# Side-chain replacements in a minibinder against the 10 kDa chaperonin

The target is the 10 kDa chaperonin from Hyphomicrobiales.

Target sequence: MPSLAEVHQAQMRRAIEKTGEVLTLRRVVPNAPPIEKQVRGRVMGYAPDELAAGISIGERKVILPADEVEASGFPTPLRKGTDRIVVRGTHLTIVEVDDSTRRIGGELVAYEIRASGA

Starting binder sequence: MIVFEKKVPFVSDGKKYEFVLEIDKDIKAAILDLVNKKGEILAFFVYSIKTGEYSISLLTSDKKLIKLFMNAIKEHMKIINPWEDYVLN

Modelled complex:
């Protein structure tokens, strides 16, 4: 019998299959090719009141299922400022990583990421 | 095994949506989805009948839809509660 976290994770996968898109996580490694891994996640804009709080209109909220990131092999923790998410060919810089809020019973079910162009 | 399913269509800002409730005896949980016309899940609610714990995931920034979804959770708990004894046995 699955836990609440397991049921939630399964439903998140189902939701991302229908509403998500393939994204590339990218990390520059000195003197080596960059680490690039593909993950399926959901990209969306910010609400108007979030924009009023200092988030720019070009920024994106990205939801990455934690099991997708783990299965991809991309190194964690994600590094703000240097890691990028490539969305439909556009490189966005990770400016905030929330790996605390989307937890159930201490188990991380998804990352919530603020990403910025240029 | 899904033992109960209910779909409730509605319109918001001229667009069609659905609340989809499923109650599953095997996993002892109820799941309420907010779904658009394309079949995309924009929010979901998972309720563990075994423990009484729940979780909510929002996959949209649309505040009107979020408010409608939060109200729908309250209304659908009235449907879920009578199923609890059957699901637990």
């Amino acid at each position: 019998m699955p836990s609440l976290a397991e049921v939630h994770q399964a439903q998140m996968r189902r939701a991302i299959e229908k509403t998500g898109e393939v994204l590339t996580l990218r990390r520059v490694v000195p003197n080596a090719p960059p680490i690039e891994k593909q993950v399926r996640g959901r990209v969306m804009g910010y609400a108007p009141d979030e924009l009023a709080a200092g988030i720019s209109i070009g920024e994106r909220k990205v939801i990455l299922p934690a099991d997708e990131v783990e299965a991809s092999g991309f190194p964690t923790p994600l590094r703000k400022g240097t890691d990028r998410i490539v969305v439909r060919g556009t490189h966005l810089t990770i400016v905030e990583v929330d790996d605390s809020t989307r937890r159930i019973g201490g188990e991380l079910v998804a990352y919530e990421i603020r990403a910025s162009g240029a | 095994m899904i033992v109960f399913e209910k779909k409730v269509p509605f319109v918001s800002d001229g667009k069609k949506y659905e609340f989809v409730l499923e109650i599953d005896k095997d996993i002892k949980a109820a799941i309420l989805d907010l779904v658009n016309k394309k079949g995309e899940i924009l929010a979901f609610f998972v309720y563990s009948i075994k423990t009484g714990e729940y979780s909510i995931s929002l996959l949209t920034s649309d505040k009107k839809l979020i408010k409608l979804f939060m109200n729908a959770i309250k209304e659908h708990m009235k449907i879920i509660n009578p199923w609890e004894d059957y699901v637990l046995n």

All structures and binding effects described here are computed predictions, and none has been measured experimentally.

## K37E/K38N/N71K/E84K

With the starting design as parent, K37E/K38N/N71K/E84K leaves the modelled interaction about the same. Binder position 71 lies in helix 1 and the others in loops. None makes a lasting contact with the target before or after replacement, which probably explains why even charge reversals are tolerated. The parent is kept.

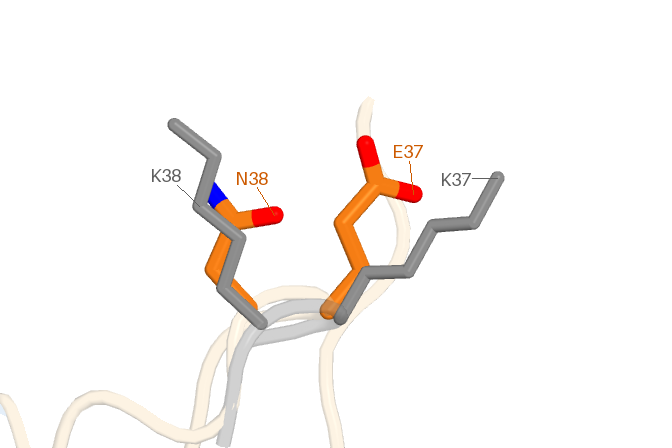
K38N and K37E, with old side chains gray and new ones orange; target residues, blue in close-ups, are too distant to appear here. Dashes in these pictures mark polar contacts in a single prediction; the text follows the consensus of the predictions, so the two can differ.

## G39E/L42Y/S61I

G39E/L42Y/S61I makes little difference to the modelled interaction. In the binder's loops, E39 gains a salt bridge to target K18, and I61 settles against target M44, which serine only grazed. On strand 4, Y42 stays at the fringe of target R42. The added contacts bring no evident benefit, and the parent stays.

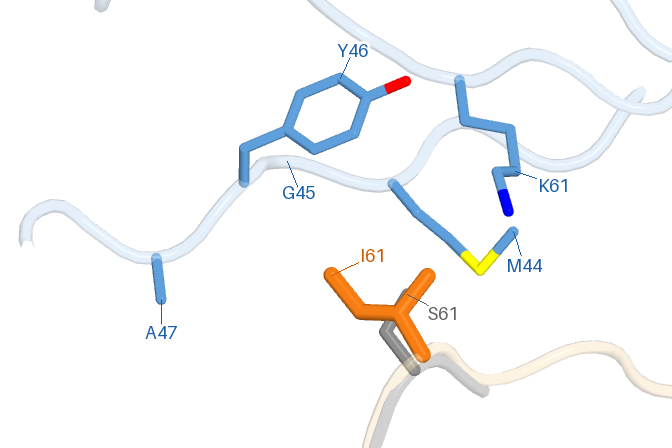
S61I beside target M44, G45, Y46, A47 and K61.

## E22S/I27Y/E40D/F44Y

The modelled interaction gets much weaker with E22S/I27Y/E40D/F44Y. The parent's F44, on strand 4, lies across target helix residues H8, Q11, M12 and A15. Tyrosine adds hydrogen bonding to target H8 but loses target A15, and binder S55 no longer rests against that histidine. S22 gives up a faint contact with target R14, while loop residues Y27 and D40 keep their partners. The extra hydroxyl may disturb the ring's fit, although its effect is not isolated.

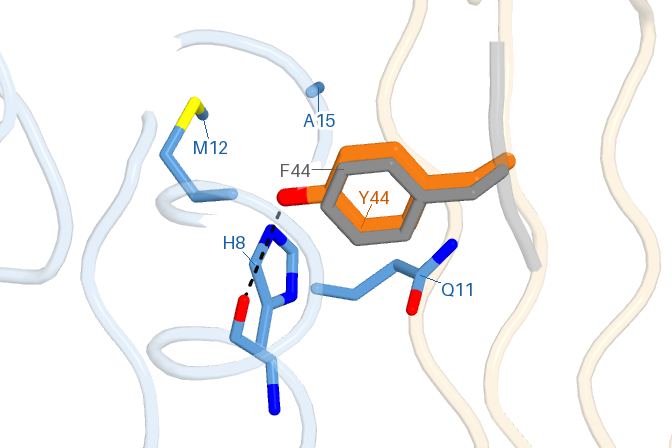
F44Y beside target H8, Q11, M12 and A15.

## E40D/A43G/S57T/T60S

E40D/A43G/S57T/T60S weakens the modelled interaction. On strand 5, T57 lacks serine's hydrogen bond to target R102. Its neighbours suffer too: binder L58 loses its backbone hydrogen bond to that arginine, and L59 loses contact with target M12. D40 still meets target T19, G43 is off the interface and S60 is peripheral. Branched threonine may displace the strand, or glycine may loosen the sheet.

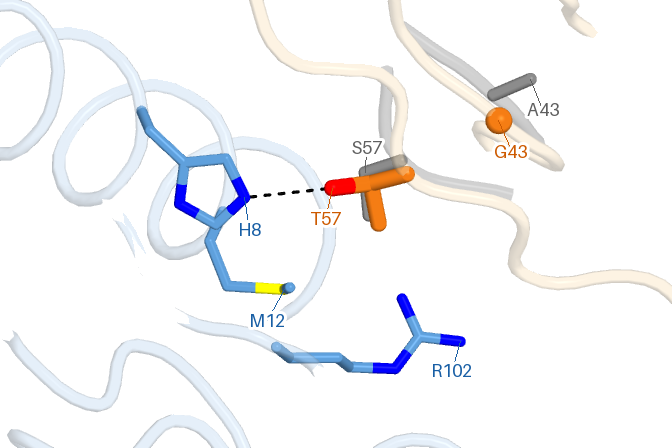
S57T and A43G, with target H8, M12 and R102.

## F44K/V46E/Y54W/S61D

The mutant F44K/V46E/Y54W/S61D has a far weaker modelled interaction. It cannot be placed reliably on the target, so its contacts are unknown. In the parent, Y54 and S61 are marginal, whereas F44 and V46 cover the target helix, with V46 against target L4 and V7. Putting charges on this nonpolar face of strand 4 is a likely cause, since burying them means stripping away their water.

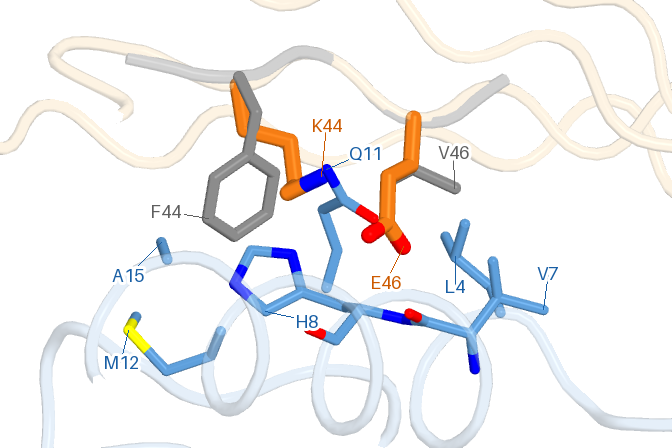
F44K and V46E laid onto the parent's pose, with target L4, V7, H8, Q11, M12 and A15.

## I31A/E40R/S48A/S57N

With I31A/E40R/S48A/S57N, the modelled interaction becomes much weaker, and the binder's placement is uncertain. Alanine removes most of the strand 3 side chain that lay against target Q11, and asparagine replaces the serine bonded to target R102. The parent's E40 met target T19, and its S48 skimmed target L4. Lost packing at 31 or crowding at 57 could contribute.

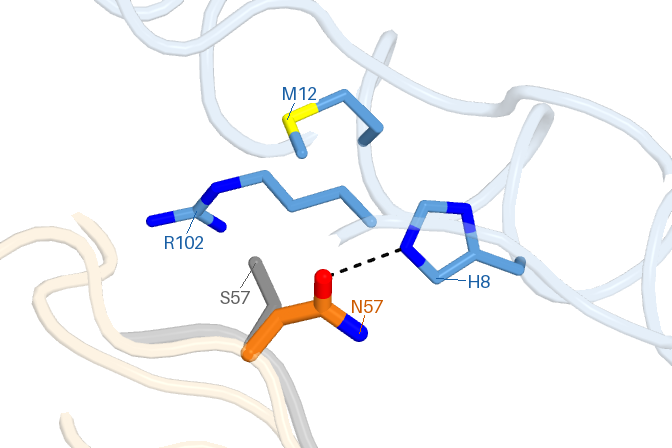
S57N near target H8, M12 and R102.

## I41M/F44H/E53Q

I41M/F44H/E53Q also weakens the modelled interaction greatly, leaving no dependable bound arrangement. In the parent, loop residue I41 joins F44 against target A15, while E53 only brushes target L4. Histidine keeps a ring at 44, but a smaller, more polar one that may suit target M12 and A15 less well.

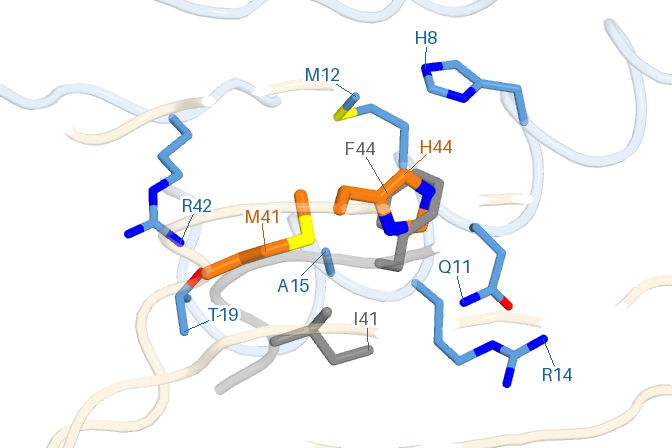
F44H and I41M, with target H8, Q11, M12, R14, A15, T19 and R42.

## D26L/I31L/E53V

D26L/I31L/E53V gives a weaker modelled interaction. L31 still meets target Q11, and V53 on strand 5 gains packing against target L4. However, loop position 26 loses its light touch on target M1, and binder F44 loses target A15. Leucine's different branching may alter the fit, but these small shifts do not clearly explain the result.

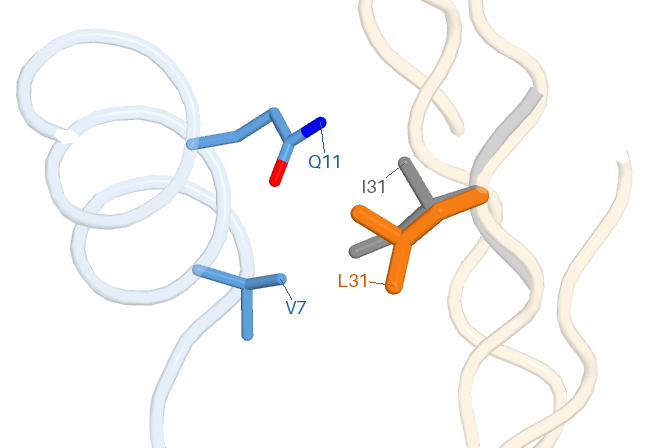
I31L beside target V7 and Q11.

## I27E/E40G/V46L/E53A

After I27E/E40G/V46L/E53A, the modelled interaction is weaker. E27 keeps target P2 but loses target V7, and G40 retains little contact with target T19. The longer L46 leaves target L4 and reaches target H8 and Q11, while binder S55 loses its packing against that histidine. A53 remains marginal. Poorer coverage of the target's nonpolar L4 and V7 is a plausible reason.

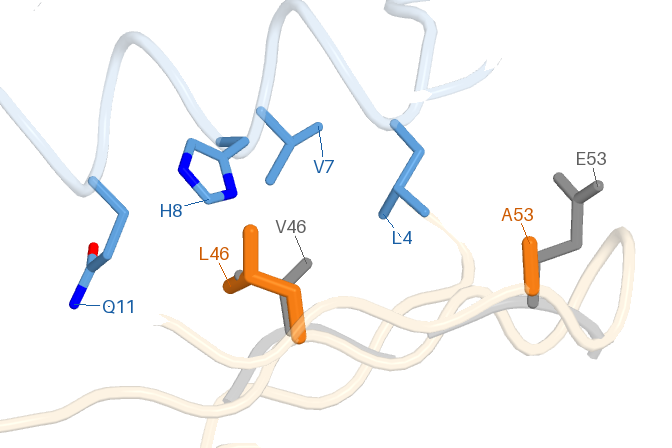
V46L and E53A, with target L4, V7, H8 and Q11.

## A29Y/L58P/S61N

The modelled interaction gets stronger with A29Y/L58P/S61N. On strand 3, A29 made no lasting contact. Tyrosine reaches target P2, L4 and V7 and hydrogen-bonds to the backbone of target P2, S3 and L4. P58 preserves the backbone bond to target R102, and N61 rests on target M44 while bonding to the backbone of target G45. Binder I41 also gains a backbone bond to target R42, though F44 loses target A15.

Filling the space beside the target's N terminus is an attractive explanation, but the replacements share the credit. This mutant becomes the parent.

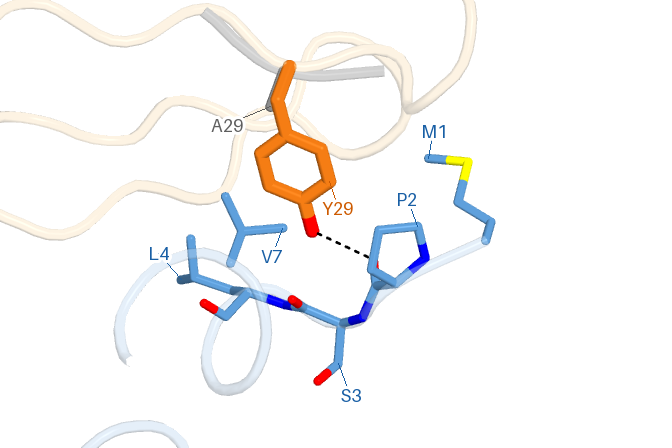
A29Y beside target M1, P2, S3, L4 and V7.

## I27T/K28M/E40R/Y54H

I27T/K28M/E40R/Y54H strengthens the modelled interaction further. The long R40 side chain keeps target T19 and reaches target R42. Arginines can stack despite their like charges, which may help here. T27 still meets target P2 and H54 stays marginal, while M28 loses target M1 and Y29 loses its bond to target S3. The contacts do not fully account for the gain. All four replacements pass into the new parent.

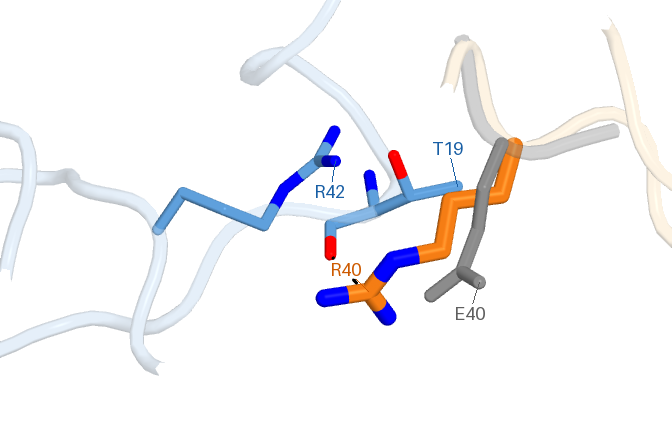
E40R beside target T19 and R42.

## R40D/S57Q/P58Q

Relative to this parent, R40D/S57Q/P58Q weakens the modelled interaction. Q57 keeps a hydrogen bond to target R102 and adds contacts with target H8 and M12, and Q58 retains the backbone bond. The short D40 loses target R42 despite its complementary charge. Reach at 40 or proline's rigidity at 58 may matter more than the added contacts.

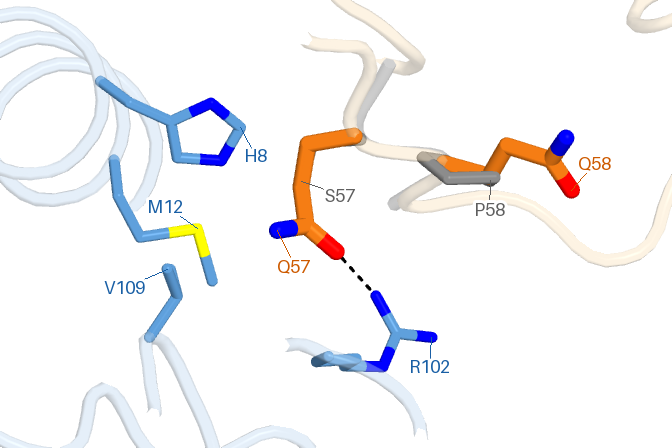
S57Q and P58Q, with target H8, M12, R102 and V109.

## I31Q/E53P/S55R/L59F

I31Q/E53P/S55R/L59F makes the modelled interaction far weaker, with no trustworthy placement. In the parent, small S55 bonds to target H8 while touching target L4 and I104, and loop residue L59 fits against target M12 and I63. Larger side chains may crowd both sites. Proline could also distort strand 5, and Q31 replaces a nonpolar partner of target Q11.

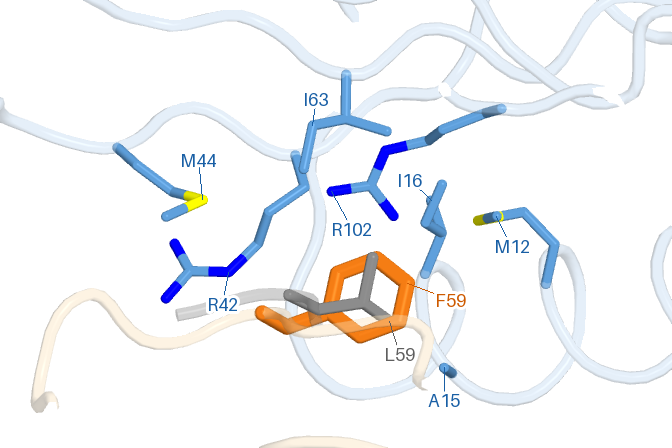
L59F among target M12, A15, I16, R42, M44, I63 and R102.

## Y29E/L42E/K50R/K63E

For Y29E/L42E/K50R/K63E, the modelled interaction gets weaker. E29 keeps only target V7, giving up tyrosine's other packing and its hydrogen bonds. In helix 1, K63E turns a salt bridge with target D49 into a meeting of like charges. R50 scarcely reaches target M1, and E42 remains peripheral. Binder E22 also loses its salt bridge to target R14, and S55 loses target L4. Both the missing ring and the repulsion are plausible causes.

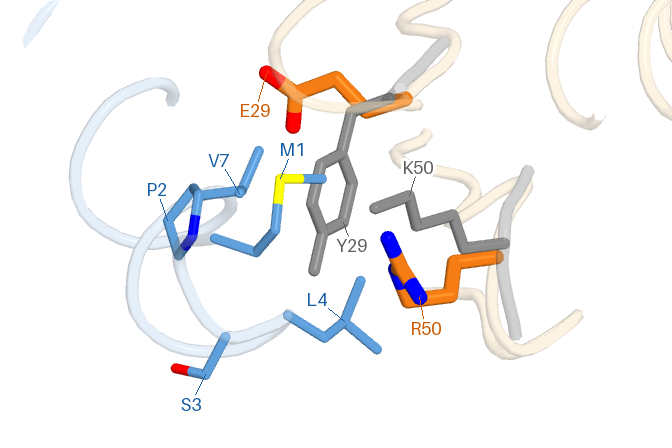
Y29E and K50R, with target M1, P2, S3, L4 and V7.

## Y29F/K50L/S57A

Y29F/K50L/S57A leaves the modelled interaction essentially unchanged. F29 cannot form tyrosine's hydrogen bonds but still covers target P2, L4 and V7. A57 drops the bond to target R102, and L50 only grazes target M1. This suggests that the ring at 29 matters more than its hydroxyl, and that the bond at 57 is dispensable if the residue stays small. The parent is retained.

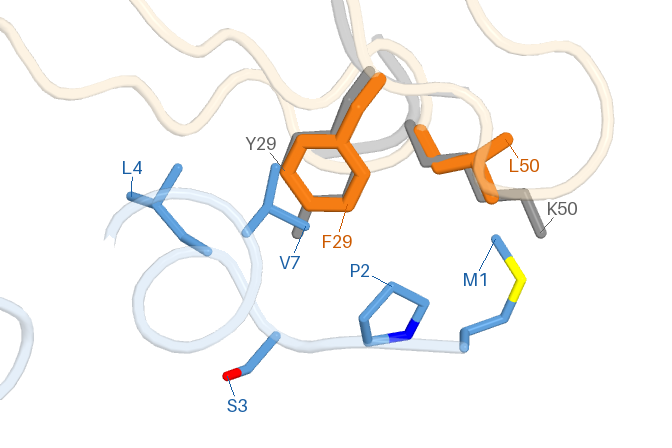
Y29F and K50L, with target M1, P2, S3, L4 and V7.

## R40Q/F44Q/N61S/K63I

R40Q/F44Q/N61S/K63I sharply weakens the modelled interaction. Q44 holds target Q11 and bonds to its backbone, but abandons target H8 and M12. Q40 loses target R42, and I63 cannot pair with target D49, whereas S61 preserves asparagine's contacts. Binder E22, D33 and K50 also lose their links to target R14, Q11 and M1, respectively. Such scattered losses suggest that the binder sits less well along the helix, perhaps for want of the F44 ring.

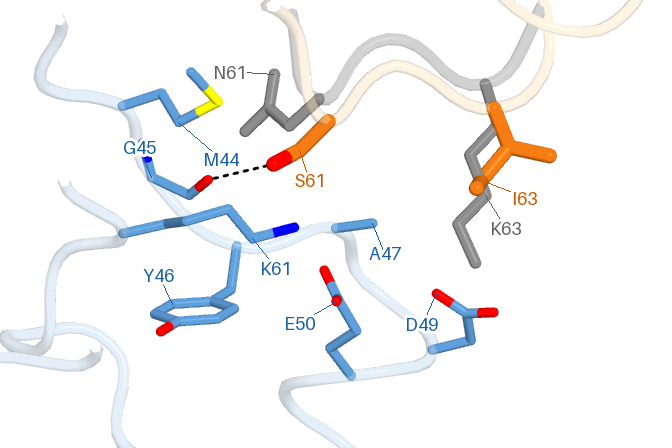
N61S and K63I, with target M44, G45, Y46, A47, D49, E50 and K61.

## I41A/F44K/P58H

The modelled interaction is much weaker for I41A/F44K/P58H, and the bound arrangement is unresolved. Alanine shortens the side chain that met target A15, lysine puts a charge where the ring met target H8, Q11 and M12, and histidine frees the backbone near target R102. Loss of nonpolar packing on the target helix probably contributes.

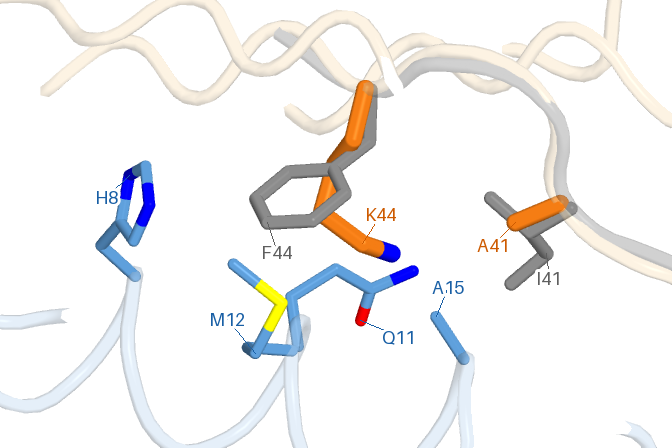
I41A and F44K laid onto the parent's pose, with target H8, Q11, M12 and A15.

## I31K/F44I/I56Y/P58R

I31K/F44I/I56Y/P58R yields a far weaker modelled interaction. K31 makes only glancing contact with target V7 and Q11. I44 keeps target Q11 and M12 but loses target H8, which binder V46 now touches. Y56 stays marginal, and R58 keeps the backbone bond to target R102. Hydrophobicity alone may not replace a flat ring at 44, although the charge at 31 could also be responsible.

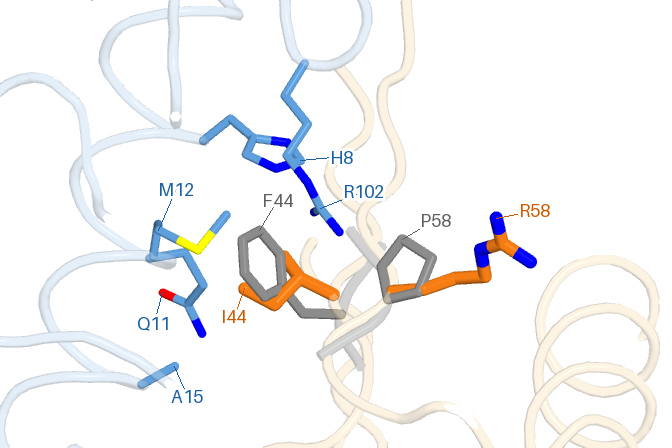
F44I and P58R, with target H8, Q11, M12, A15 and R102.

## The resulting design

The best design carries I27T/K28M/A29Y/E40R/Y54H/L58P/S61N. Its modelled interaction is far stronger than that of the starting design, and its interface is predicted with confidence.

Final binder sequence: MIVFEKKVPFVSDGKKYEFVLEIDKDTMYAILDLVNKKGRILAFFVYSIKTGEHSISPLTNDKKLIKLFMNAIKEHMKIINPWEDYVLN

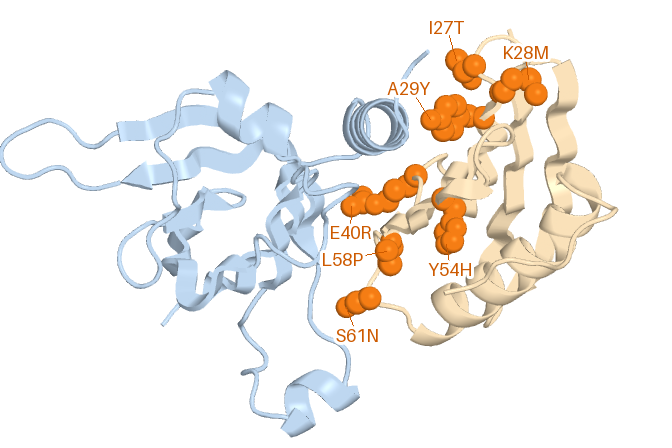
The final complex, with the target pale blue, the binder pale orange and side chains that differ from the start as orange spheres.

## What the target wants from a binder

The predictions favor a largely nonpolar sheet face against the target's N-terminal helix. On the binder, this means an aromatic ring at 29 for target P2, L4 and V7, isoleucine at 31 for target Q11, valine at 46 for target L4 and V7, and phenylalanine at 44 for target H8, Q11 and M12. Every mutant lacking F44 has a much weaker modelled interaction, although each also carries other replacements.

Around this core, the favored design sets R40 against target T19 and R42, I41 against target A15, L59 against target M12 and I63, and N61 beside target M44 and G45. It keeps small residues at 55 and 57, a backbone bond from P58 to target R102, and a positive charge at 63 opposite target D49. Binder E22 and D33 supply polar partners for target R14 and Q11.

The predictions argue against charges at binder positions 29, 31, 44 and 46, extra bulk at 55, 57 and 59, and an acid at 63, with the caution that these replacements occur only in combination. An added hydrogen bond or salt bridge does not guarantee stronger predicted binding, and close fit along the target helix appears to matter more.